# Antibody variants against a bacterial plasmid stabilization protein

The target was a bacterial plasmid stabilization protein. Its site consisted of a proline-containing loop and the neighboring β-strands, which present both leucine and arginine side chains. The binder was an antibody Fv with a heavy chain (HC) and a light chain (LC).

Target sequence: MRIRYTREAIQDLQRLRAFIAQHDPQAAARAATDLVRRIEALAAHPRLGRPVEQAPAPDVLRDLITPHHVIRYLLHDDTLHILRLWHQRENLPGGI

Starting design: VH: QITLKESGPTLVKPTQTLTLTCTVSGFSLTSFNVHWIRQPPGKALEWLGVIIWEDYPFYNAAFMSRLTITKDNSKNQVVLTMNNMDPVDTATYYCARPLVGGHYFAYWGQGTLVTVSS VL: DIQMTQSPSSLSASVGDRVTITCKASQDIRKYLAWYQQKPGKAPKLLIYDASTRQTGVPDRFSGSGYGTDFTFTISSLQPEDIATYFCQQYRSISRTFGQGTKLEIK

This is the structural model for those sequences.
């Protein structure tokens, strides 16, 4: 599957990296590399995340839960759209 | 009570930009998707697009070059913008919301007829 | 896009008649089909979702069946207030498509 990042997802990744870097710059680089690696693994296993009930169509919106982060992505037309990324302790985007 | 209401111009000249506003009540735009659908007179309904609760739009490929859907959660408004209107775009325009956890349209606005002519 | 072919395009029936309308999808949509009623000048009204489940408040005379590509909508005993256009809609994909509609009239 092709992978596409939304503008919001790129901003989320930058924000998450910057937050970690304030405390440990080496950990920020490792965390960013790990998130990208997990996202690439999703292209091979697109149904790995759990479904989100309020998806725009059945089973297309999913959350991949990692130890520290959530990756929200959408499956559409052989493309995996990375929509949002956040730390597990943050408020969920969209407030459901 | 859940309501959606479309508003905007009813007459547009060819090549002009159409802007329609869907004002919602009884639910939060941060929790529900809102769709735009149109119906040319005497013809089938055409799905135009959706904006999901995370502020992401998805569009019908046939319209995506000239269609923009945005929203303002604090104003309870979803806005459709369609550039370069043509007489074939004459239709009744609806906004609609699915059921909780659903993907089919239980709540519709009353619709607004937009006529595109010289 | 998933094409929805609906038949017939129109039909006339008497009060009390059993009415049957079909939709065929161009590809497998599993159960993800809805049926709507639309009266002139009004927004569509949801009757059936997931191929066979009636929406709350919809009379028992309305029913649906099917899975995959072939779907049927039935009115078991036609009432005068059932004069409308009926159409199906798939929601298997984000890009929705609708049947062309069946205009139902009373003889």
């Amino acid at each position: 599957m092709r992978i596409r990042y939304t503008r919001e997802a790129i901003q989320d990744l930058q924000r998450l990296r910057a937050f970690i870097a304030q405390h440990d710059p080496q950990a920020a680089a490792r965390a960013a590399t790990d998130l990208v690696r997990r996202i690439e693994a999703l292209a091979a296993h697109p149904r790995l995340g759990r479904p989100v009930e309020q998806a725009p169509a059945p089973d297309v919106l999913r959350d991949l839960i990692t130890p520290h982060h959530v990756i929200r992505y959408l499956l559409h037309d052989d493309t995996l759209h990375i929509l949002r990324l956040w730390h597990q302790r943050e408020n969920l985007p969209g407030g459901i | 009570q859940i309501t959606l209401k479309e508003s905007g111009p009813t007459l547009v000249k060819p090549t002009q930009t159409l802007t329609l506003t869907c004002t919602v009540s009884g639910f939060s735009l941060t929790s529900f998707n809102v769709h735009w659908i149109r119906q040319p007179p005497g013809k089938a309904l055409e799905w135009l697009g959706v904006i999901i609760w995370e502020d992401y739009p998805f569009y019908n490929a046939a319209f995506m070059s000239r269609l923009t859907i945005t929203k303002d959660n604090s104003k309870n408004q979803v806005v459709l913008t369609m550039n370069n209107m043509d007489p074939v775009d004459t239709a009744t325009y609806y906004c609609a919301r699915p059921l909780v956890g659903g993907h089919y349209f239980a709540y519709w606005g009353q619709g607004t007829l937009v006529t595109v002519s010289s | 896009d998933i094409q929805m072919t609906q038949s017939p395009s129109s039909l006339s029936a008497s009060v009390g008649d059993r009415v049957t309308i079909t939709c065929k999808a161009s590809q497998d949509i599993r159960k993800y089909l809805a049926w709507y009623q639309q009266k002139p000048g009004k927004a569509p009204k949801l009757l059936i979702y997931d191929a066979s489940t009636r929406q709350t408040g919809v009379p028992d005379r309305f029913s649906g069946s099917g899975y995959g590509t072939d779907f049927t909508f039935t009115i078991s005993s036609l009432q005068p207030e059932d004069i409308a256009t009926y159409f199906c809609q798939q929601y298997r994909s984000i890009s929705r498509t609708f049947g062309q509609g069946t205009k139902l009239e009373i003889k």

All structures and changes in binding described here were predicted by computation, and none was observed experimentally. Numbering is sequential along each chain, and binder residues carry the prefix HC or LC.

In the starting design, HC Asn33, HC His103 and LC Arg96 formed hydrogen bonds to the backbone of the target loop at Gln54, Ala55 and Pro56, respectively. The binder's CDR-H2 loop extended over the strands, reaching target Arg72, Leu74 and Leu83. Each step applied one edit to the best design so far and was compared with that design. An edit was carried forward only if the variant ranked higher.

## CDR-L1, CDR-H1 and the contact with target Arg72

Step 1 introduced LC Tyr32Met in CDR-L1, where the tyrosine had rested against target Pro58. Predicted binding was reduced. The variant could not be placed on the target with confidence, so its contacts were unknown. Aromatic rings stack well on proline, and a flexible methionine may have been a poor substitute for that flat surface.

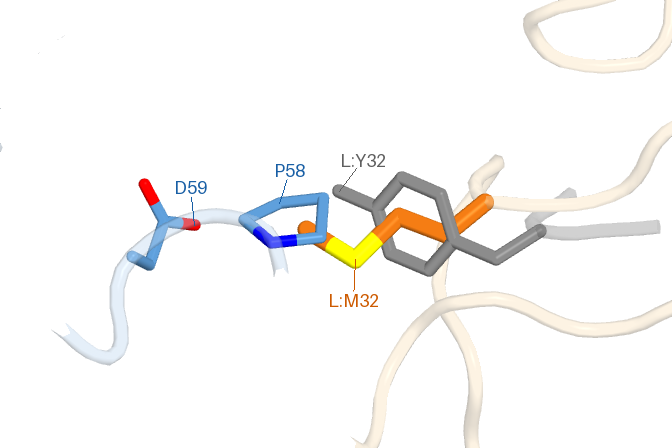
LC Tyr32Met beside target Pro58 and Asp59, with the old side chain in gray, the new one in orange and target residues in blue. Dashes in these pictures mark polar contacts in a single prediction; the text follows the consensus of the predictions, so the two can differ.

In step 2, HC Ser31Phe enlarged a CDR-H1 residue that had only grazed target Gln54 and Ile96. The variant ranked about the same, and the serine was retained. The phenylalanine made only marginal contact with target Gln54, which suggested that the added ring found little surface to cover.

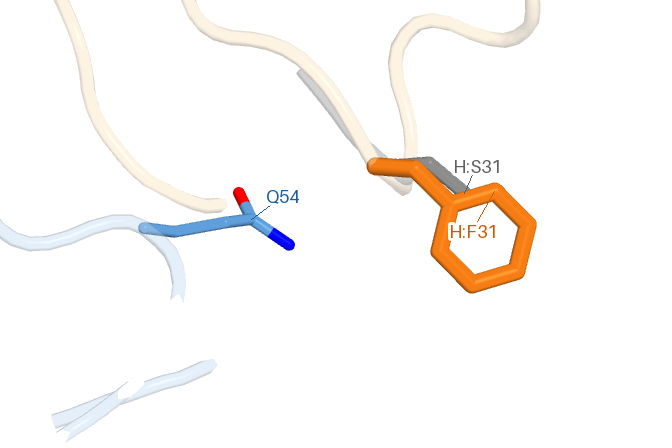
HC Ser31Phe near target Gln54, with the previous binder superimposed on the new pose.

Step 3, HC Glu54Ala, shortened the CDR-H2 glutamate that had formed a salt bridge with target Arg72. The result was a predicted loss. No reliable pose was obtained for the variant. Alanine removed both the charge and most of the side chain's length, so this step alone could not show which mattered.

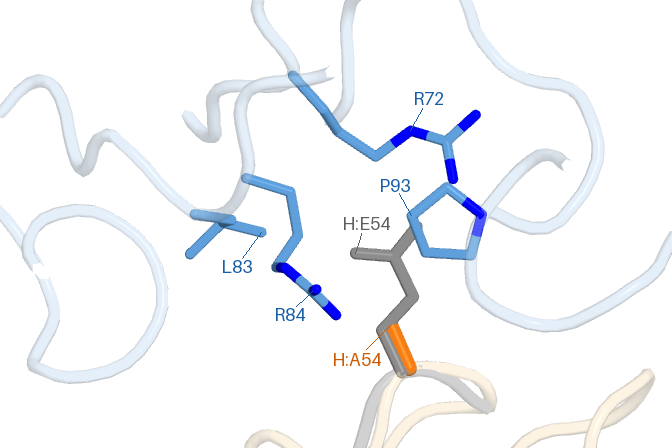
HC Glu54Ala overlaid on the earlier design's pose, with target Arg72, Leu83, Arg84 and Pro93.

Step 4 returned to the tyrosine lying against target Pro58, with LC Tyr32Trp. Predicted binding was essentially unchanged, and the tyrosine stayed. The tryptophan lay against the same proline. Together with the methionine result, this suggested that the position favored an aromatic face but gained nothing from a larger one.

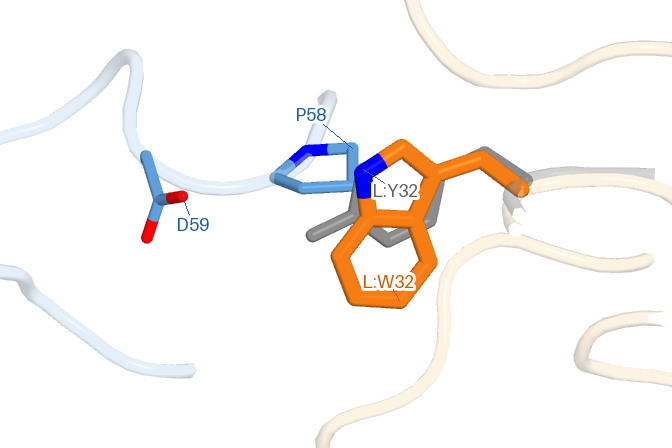
LC Tyr32Trp with target Pro58 and Asp59.

In step 5, HC Glu54Arg reversed the charge of the residue paired with target Arg72. There was no clear predicted gain or loss, and the starting design remained the best so far. The new arginine had no persistent partner on the target, while HC Trp53 traded its packing against target Gln54 for contacts with Leu83 and Gly95. The salt bridge therefore appeared dispensable. Side-chain length may have mattered more than charge, or the tryptophan's new contacts may have compensated.

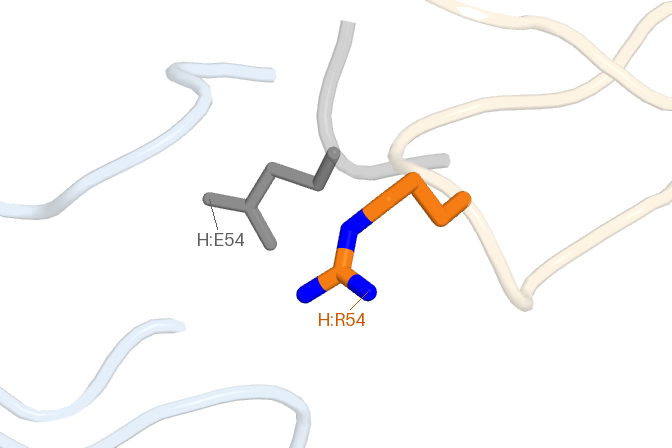
HC Glu54Arg, with the previous binder superimposed on the new pose and no target residue near enough to be drawn.

## CDR-L3 and CDR-H1 along the target loop

Step 6 made the edit LC Tyr91Val in CDR-L3, replacing another ring that had leaned on target Pro58. Predicted binding was improved, and the variant became the best design so far. The valine only brushed target Ala57 and Pro58, so direct contacts did not explain the gain. One possibility was that a smaller side chain eased crowding among the binder loops around the proline.

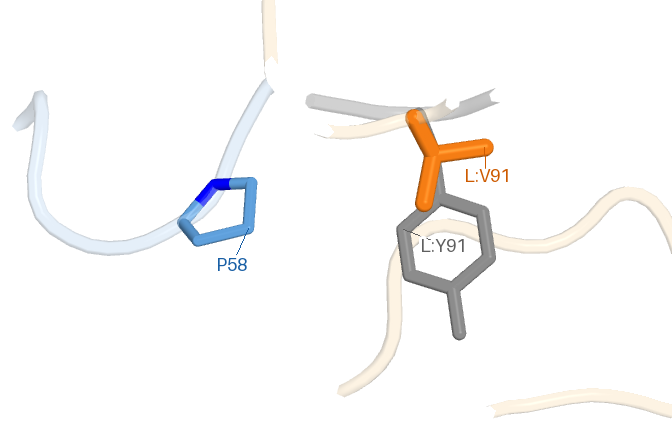
LC Tyr91Val next to target Pro58.

Step 7 tested HC Asn33Ile, at a CDR-H1 residue that had been hydrogen-bonded to the backbone of target Gln54. The variant ranked lower. The isoleucine lay against target Pro56 and Ile96, and the surrounding contacts shifted. HC Trp53 lost its packing and hydrogen bond to target Gln54 and met Arg72, while HC Glu54 lost its salt bridge. HC Thr30 gained a main-chain hydrogen bond with target Ile96, and HC Asp55 came near the similarly charged target Glu8. The asparagine's hydrogen bond, which isoleucine cannot make, probably helped to align the HC with the target loop.

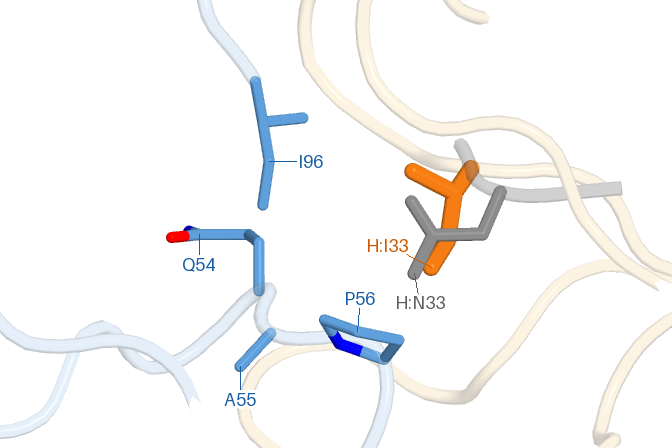
HC Asn33Ile among target Gln54, Ala55, Pro56 and Ile96.

In step 8, LC Arg92Trp replaced a CDR-L3 arginine whose positive charge had sat close to that of target Arg47. A large predicted loss followed. The variant's placement was too uncertain for contacts to be assigned, leaving the cause unresolved. Any relief from charge repulsion was apparently outweighed, perhaps because the rigid indole fitted poorly where a flexible arginine could turn toward solvent.

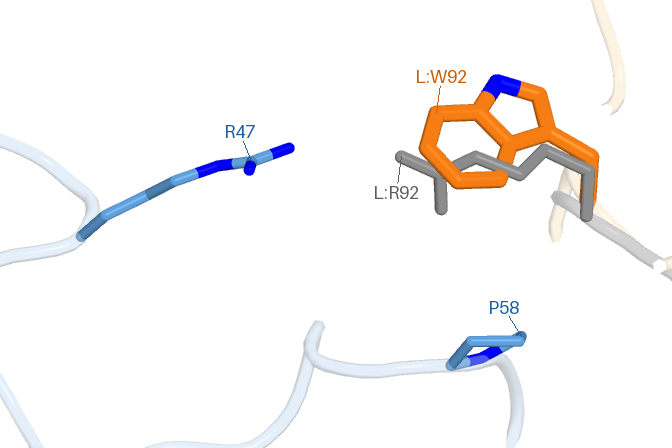
LC Arg92Trp overlaid on the earlier design's pose, with target Arg47 and Pro58.

## CDR-H2 over the target strands

Step 9, HC Glu54Met, put a long, uncharged side chain in place of the glutamate that had bridged to target Arg72. This gave a predicted gain, and the edit was carried forward alongside LC Tyr91Val. The methionine packed against target Arg72 and Leu83. Elsewhere, HC Trp53 gained contact with target Val52 but lost its hydrogen bond to Gln54, LC Ile94 reached target Ala57, and HC Phe58 left target His76. An arginine offers a hydrocarbon stem as well as a charge, and beside a leucine it can form a nonpolar patch. Methionine probably suited this patch because it had the reach that alanine lacked, without the cost of burying a charged glutamate or arginine.

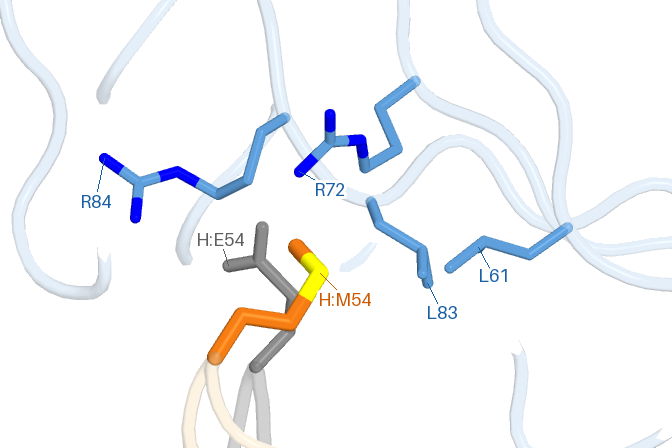
HC Glu54Met with target Leu61, Arg72, Leu83 and Arg84.

In step 10, HC Phe58Leu changed a CDR-H2 residue that had touched target Pro56 and Leu74. The variant ranked higher and became the best design so far. The leucine kept both partners, while HC Tyr56 lost its hydrogen bond to the backbone of target Leu83. These contacts offered no evident reason for the improvement, although a smaller aliphatic group may have fitted more easily between loop and strand.

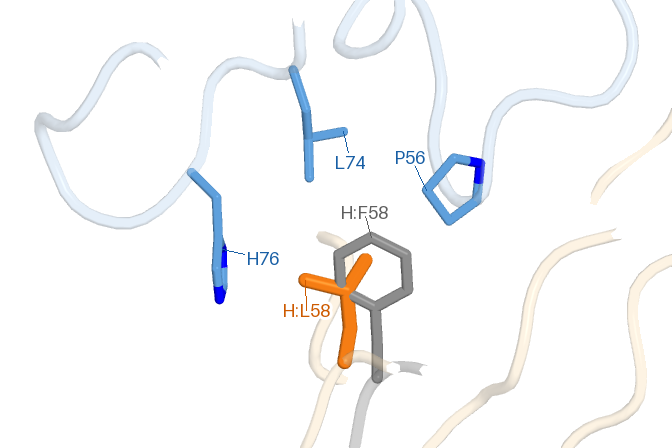
HC Phe58Leu with target Pro56, Leu74 and His76.

## CDR-H3 and the contacts with the target loop backbone

Step 11 introduced HC Leu99Ala in CDR-H3, where the leucine had made no lasting contact with the target. Predicted binding was about the same, and the edit was not kept. The alanine was likewise unengaged, although HC Trp53 gained a hydrogen bond to the backbone of target Gly95. The leucine side chain seemed to contribute little to the interface.

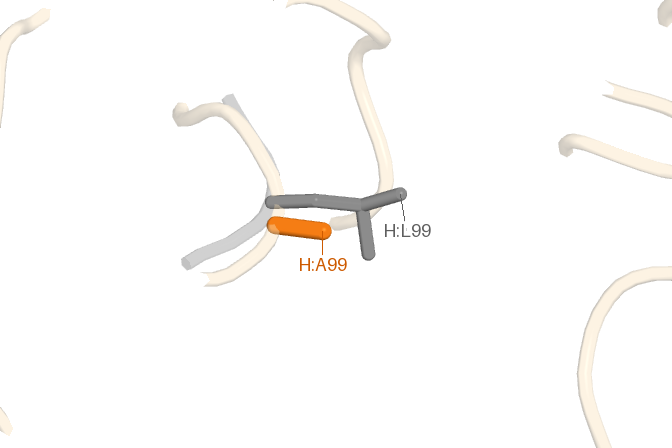
HC Leu99Ala, with no target residue close enough to appear.

Step 12, HC Trp53Ser, replaced a CDR-H2 tryptophan that had lain against target Gln54 and Gly94 and, in this design, was hydrogen-bonded to the Gln54 backbone. Predicted binding was sharply reduced. The serine made only glancing contact with target Ile96, and LC Ile94 lost its packing against target Pro56. Tryptophan combines a broad surface with a hydrogen-bond donor, and serine was probably too short to supply either at this distance.

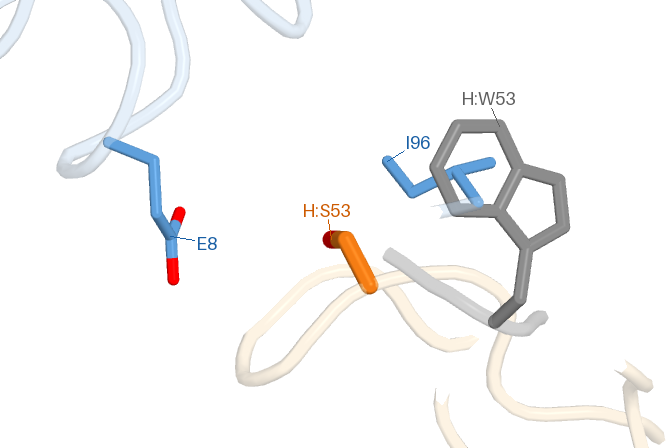
HC Trp53Ser near target Glu8 and Ile96, with the previous binder superimposed on the new pose.

In step 13, HC His103Tyr altered a CDR-H3 residue that had bonded to the backbone of target Ala55 and contacted Ala55, Ala57 and Pro58. The ranking was effectively unchanged, so the histidine remained. The tyrosine still covered target Ala57 and Pro58 but lost both interactions with Ala55. Ring packing may have been the main contribution here, or the larger ring may have offset the missing hydrogen bond.

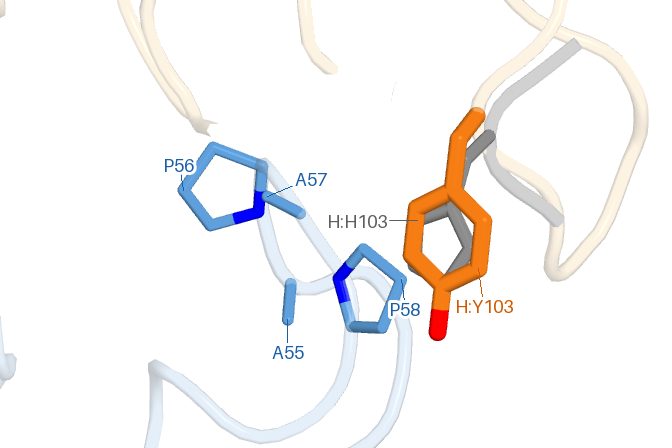
HC His103Tyr along target Ala55, Pro56, Ala57 and Pro58.

Step 14 tested LC Arg96Leu, at a CDR-L3 arginine that had donated a hydrogen bond to the backbone of target Pro56. The outcome was a predicted loss. The leucine scarcely reached that proline. HC Leu58 also lost contact with it, and HC His103 moved off target Ala57 and Pro58. In exchange, HC Val50 and HC His103 met target Pro56, and the backbone of HC Ser31 bonded to target Gln54. As with HC Asn33, a polar bond to the loop backbone seemed to position the binder in a way that a nonpolar residue did not.

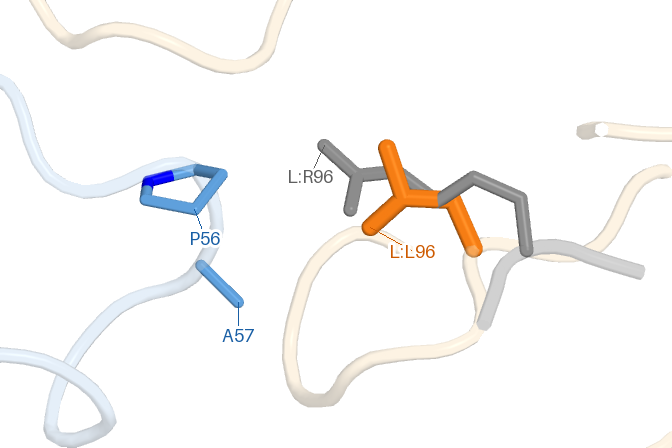
LC Arg96Leu beside target Pro56 and Ala57.

## The strand surface under CDR-H2 and CDR-L3

Step 15, HC Met54Val, placed a short, branched residue where methionine had rested on target Arg72 and Leu83. The variant ranked lower. The valine only skimmed those same residues. Nonpolar character alone thus appeared insufficient without the length to reach the patch, in agreement with the earlier alanine result.

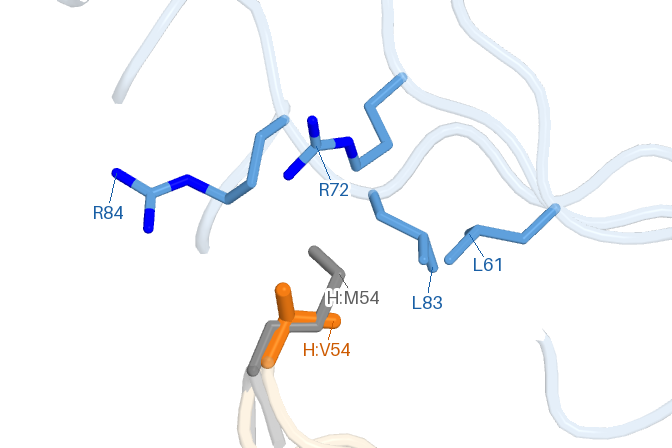
HC Met54Val with target Leu61, Arg72, Leu83 and Arg84.

In step 16, HC Met54Glu exchanged the same methionine, in contact with target Arg72 and Leu83, for the starting residue. The predicted loss was large. In this background, which now included HC Phe58Leu, the glutamate did not recover its salt bridge or hold any other stable contact with the target. The edit probably gave up nonpolar packing and left a charge without a partner.

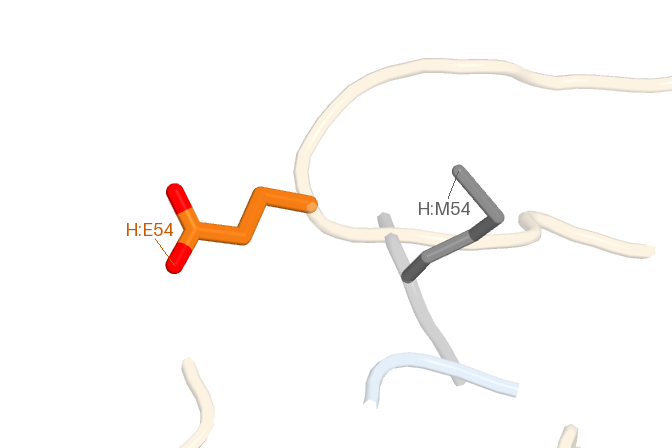
HC Met54Glu, with the previous binder superimposed on the new pose and no target residue within drawing range.

Step 17 introduced LC Ile94Phe in CDR-L3, where the isoleucine had nestled among target Pro56, Ala57, Val60 and His76. The variant ranked far lower. The phenylalanine retained target Pro56 and His76 but lost Ala57 and Val60. New contacts appeared between HC Thr30 and target Gly94, and between HC Met54 and target Arg84. The larger, flat ring probably could not occupy the recess between loop and strand, and may have shifted the binder.

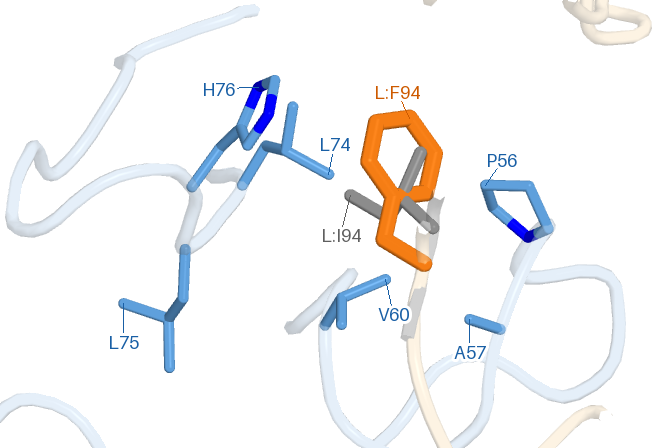
LC Ile94Phe among target Pro56, Ala57, Val60, Leu74, Leu75 and His76.

## The interface as a whole

The best design overall was the one obtained in step 10, carrying LC Tyr91Val + HC Glu54Met + HC Phe58Leu. It ranked far higher than the starting design, and its interface was predicted with confidence.

Final design: VH: QITLKESGPTLVKPTQTLTLTCTVSGFSLTSFNVHWIRQPPGKALEWLGVIIWMDYPLYNAAFMSRLTITKDNSKNQVVLTMNNMDPVDTATYYCARPLVGGHYFAYWGQGTLVTVSS VL: DIQMTQSPSSLSASVGDRVTITCKASQDIRKYLAWYQQKPGKAPKLLIYDASTRQTGVPDRFSGSGYGTDFTFTISSLQPEDIATYFCQQVRSISRTFGQGTKLEIK

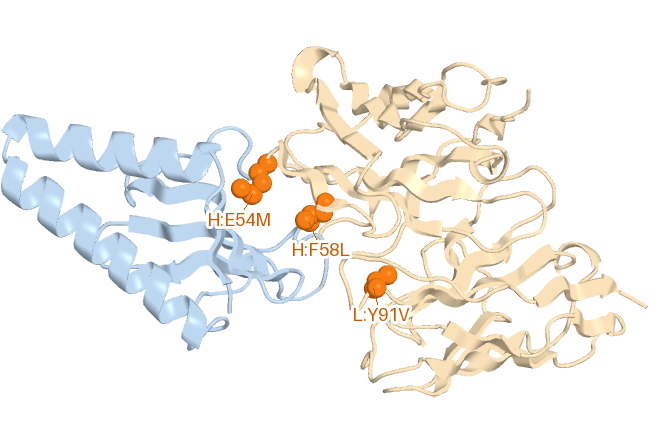
The whole final complex, with the target in pale blue, the binder in pale orange and the side chains that differ from the start as orange spheres.

The predictions favored a binder that held the backbone of the target loop with polar groups and surrounded its prolines with well-fitted side chains. HC Asn33 and HC Trp53 bonded to target Gln54, and LC Arg96 to target Pro56, with the tryptophan also supplying a broad packing surface. Rings suited LC position 32 and HC position 103 beside target Pro58, and each accepted a different ring. Compact aliphatic residues were preferred to the aromatic alternatives at LC position 91 (valine), LC position 94 (isoleucine) and HC position 58 (leucine). Over target Arg72 and Leu83, HC position 54 did best with a long, uncharged methionine. HC Ile52 and HC Tyr56 added further packing but were not varied.

The predictions disfavored nonpolar replacements for HC Asn33 or LC Arg96, a small residue in place of HC Trp53, and loss of the ring at LC position 32. They also weighed against bulky aromatics at LC positions 92 and 94, and against exchanging HC Met54 for a short or acidic residue. Changing side-chain size at HC positions 31 and 99, which had little or no contact with the target, brought no predicted benefit.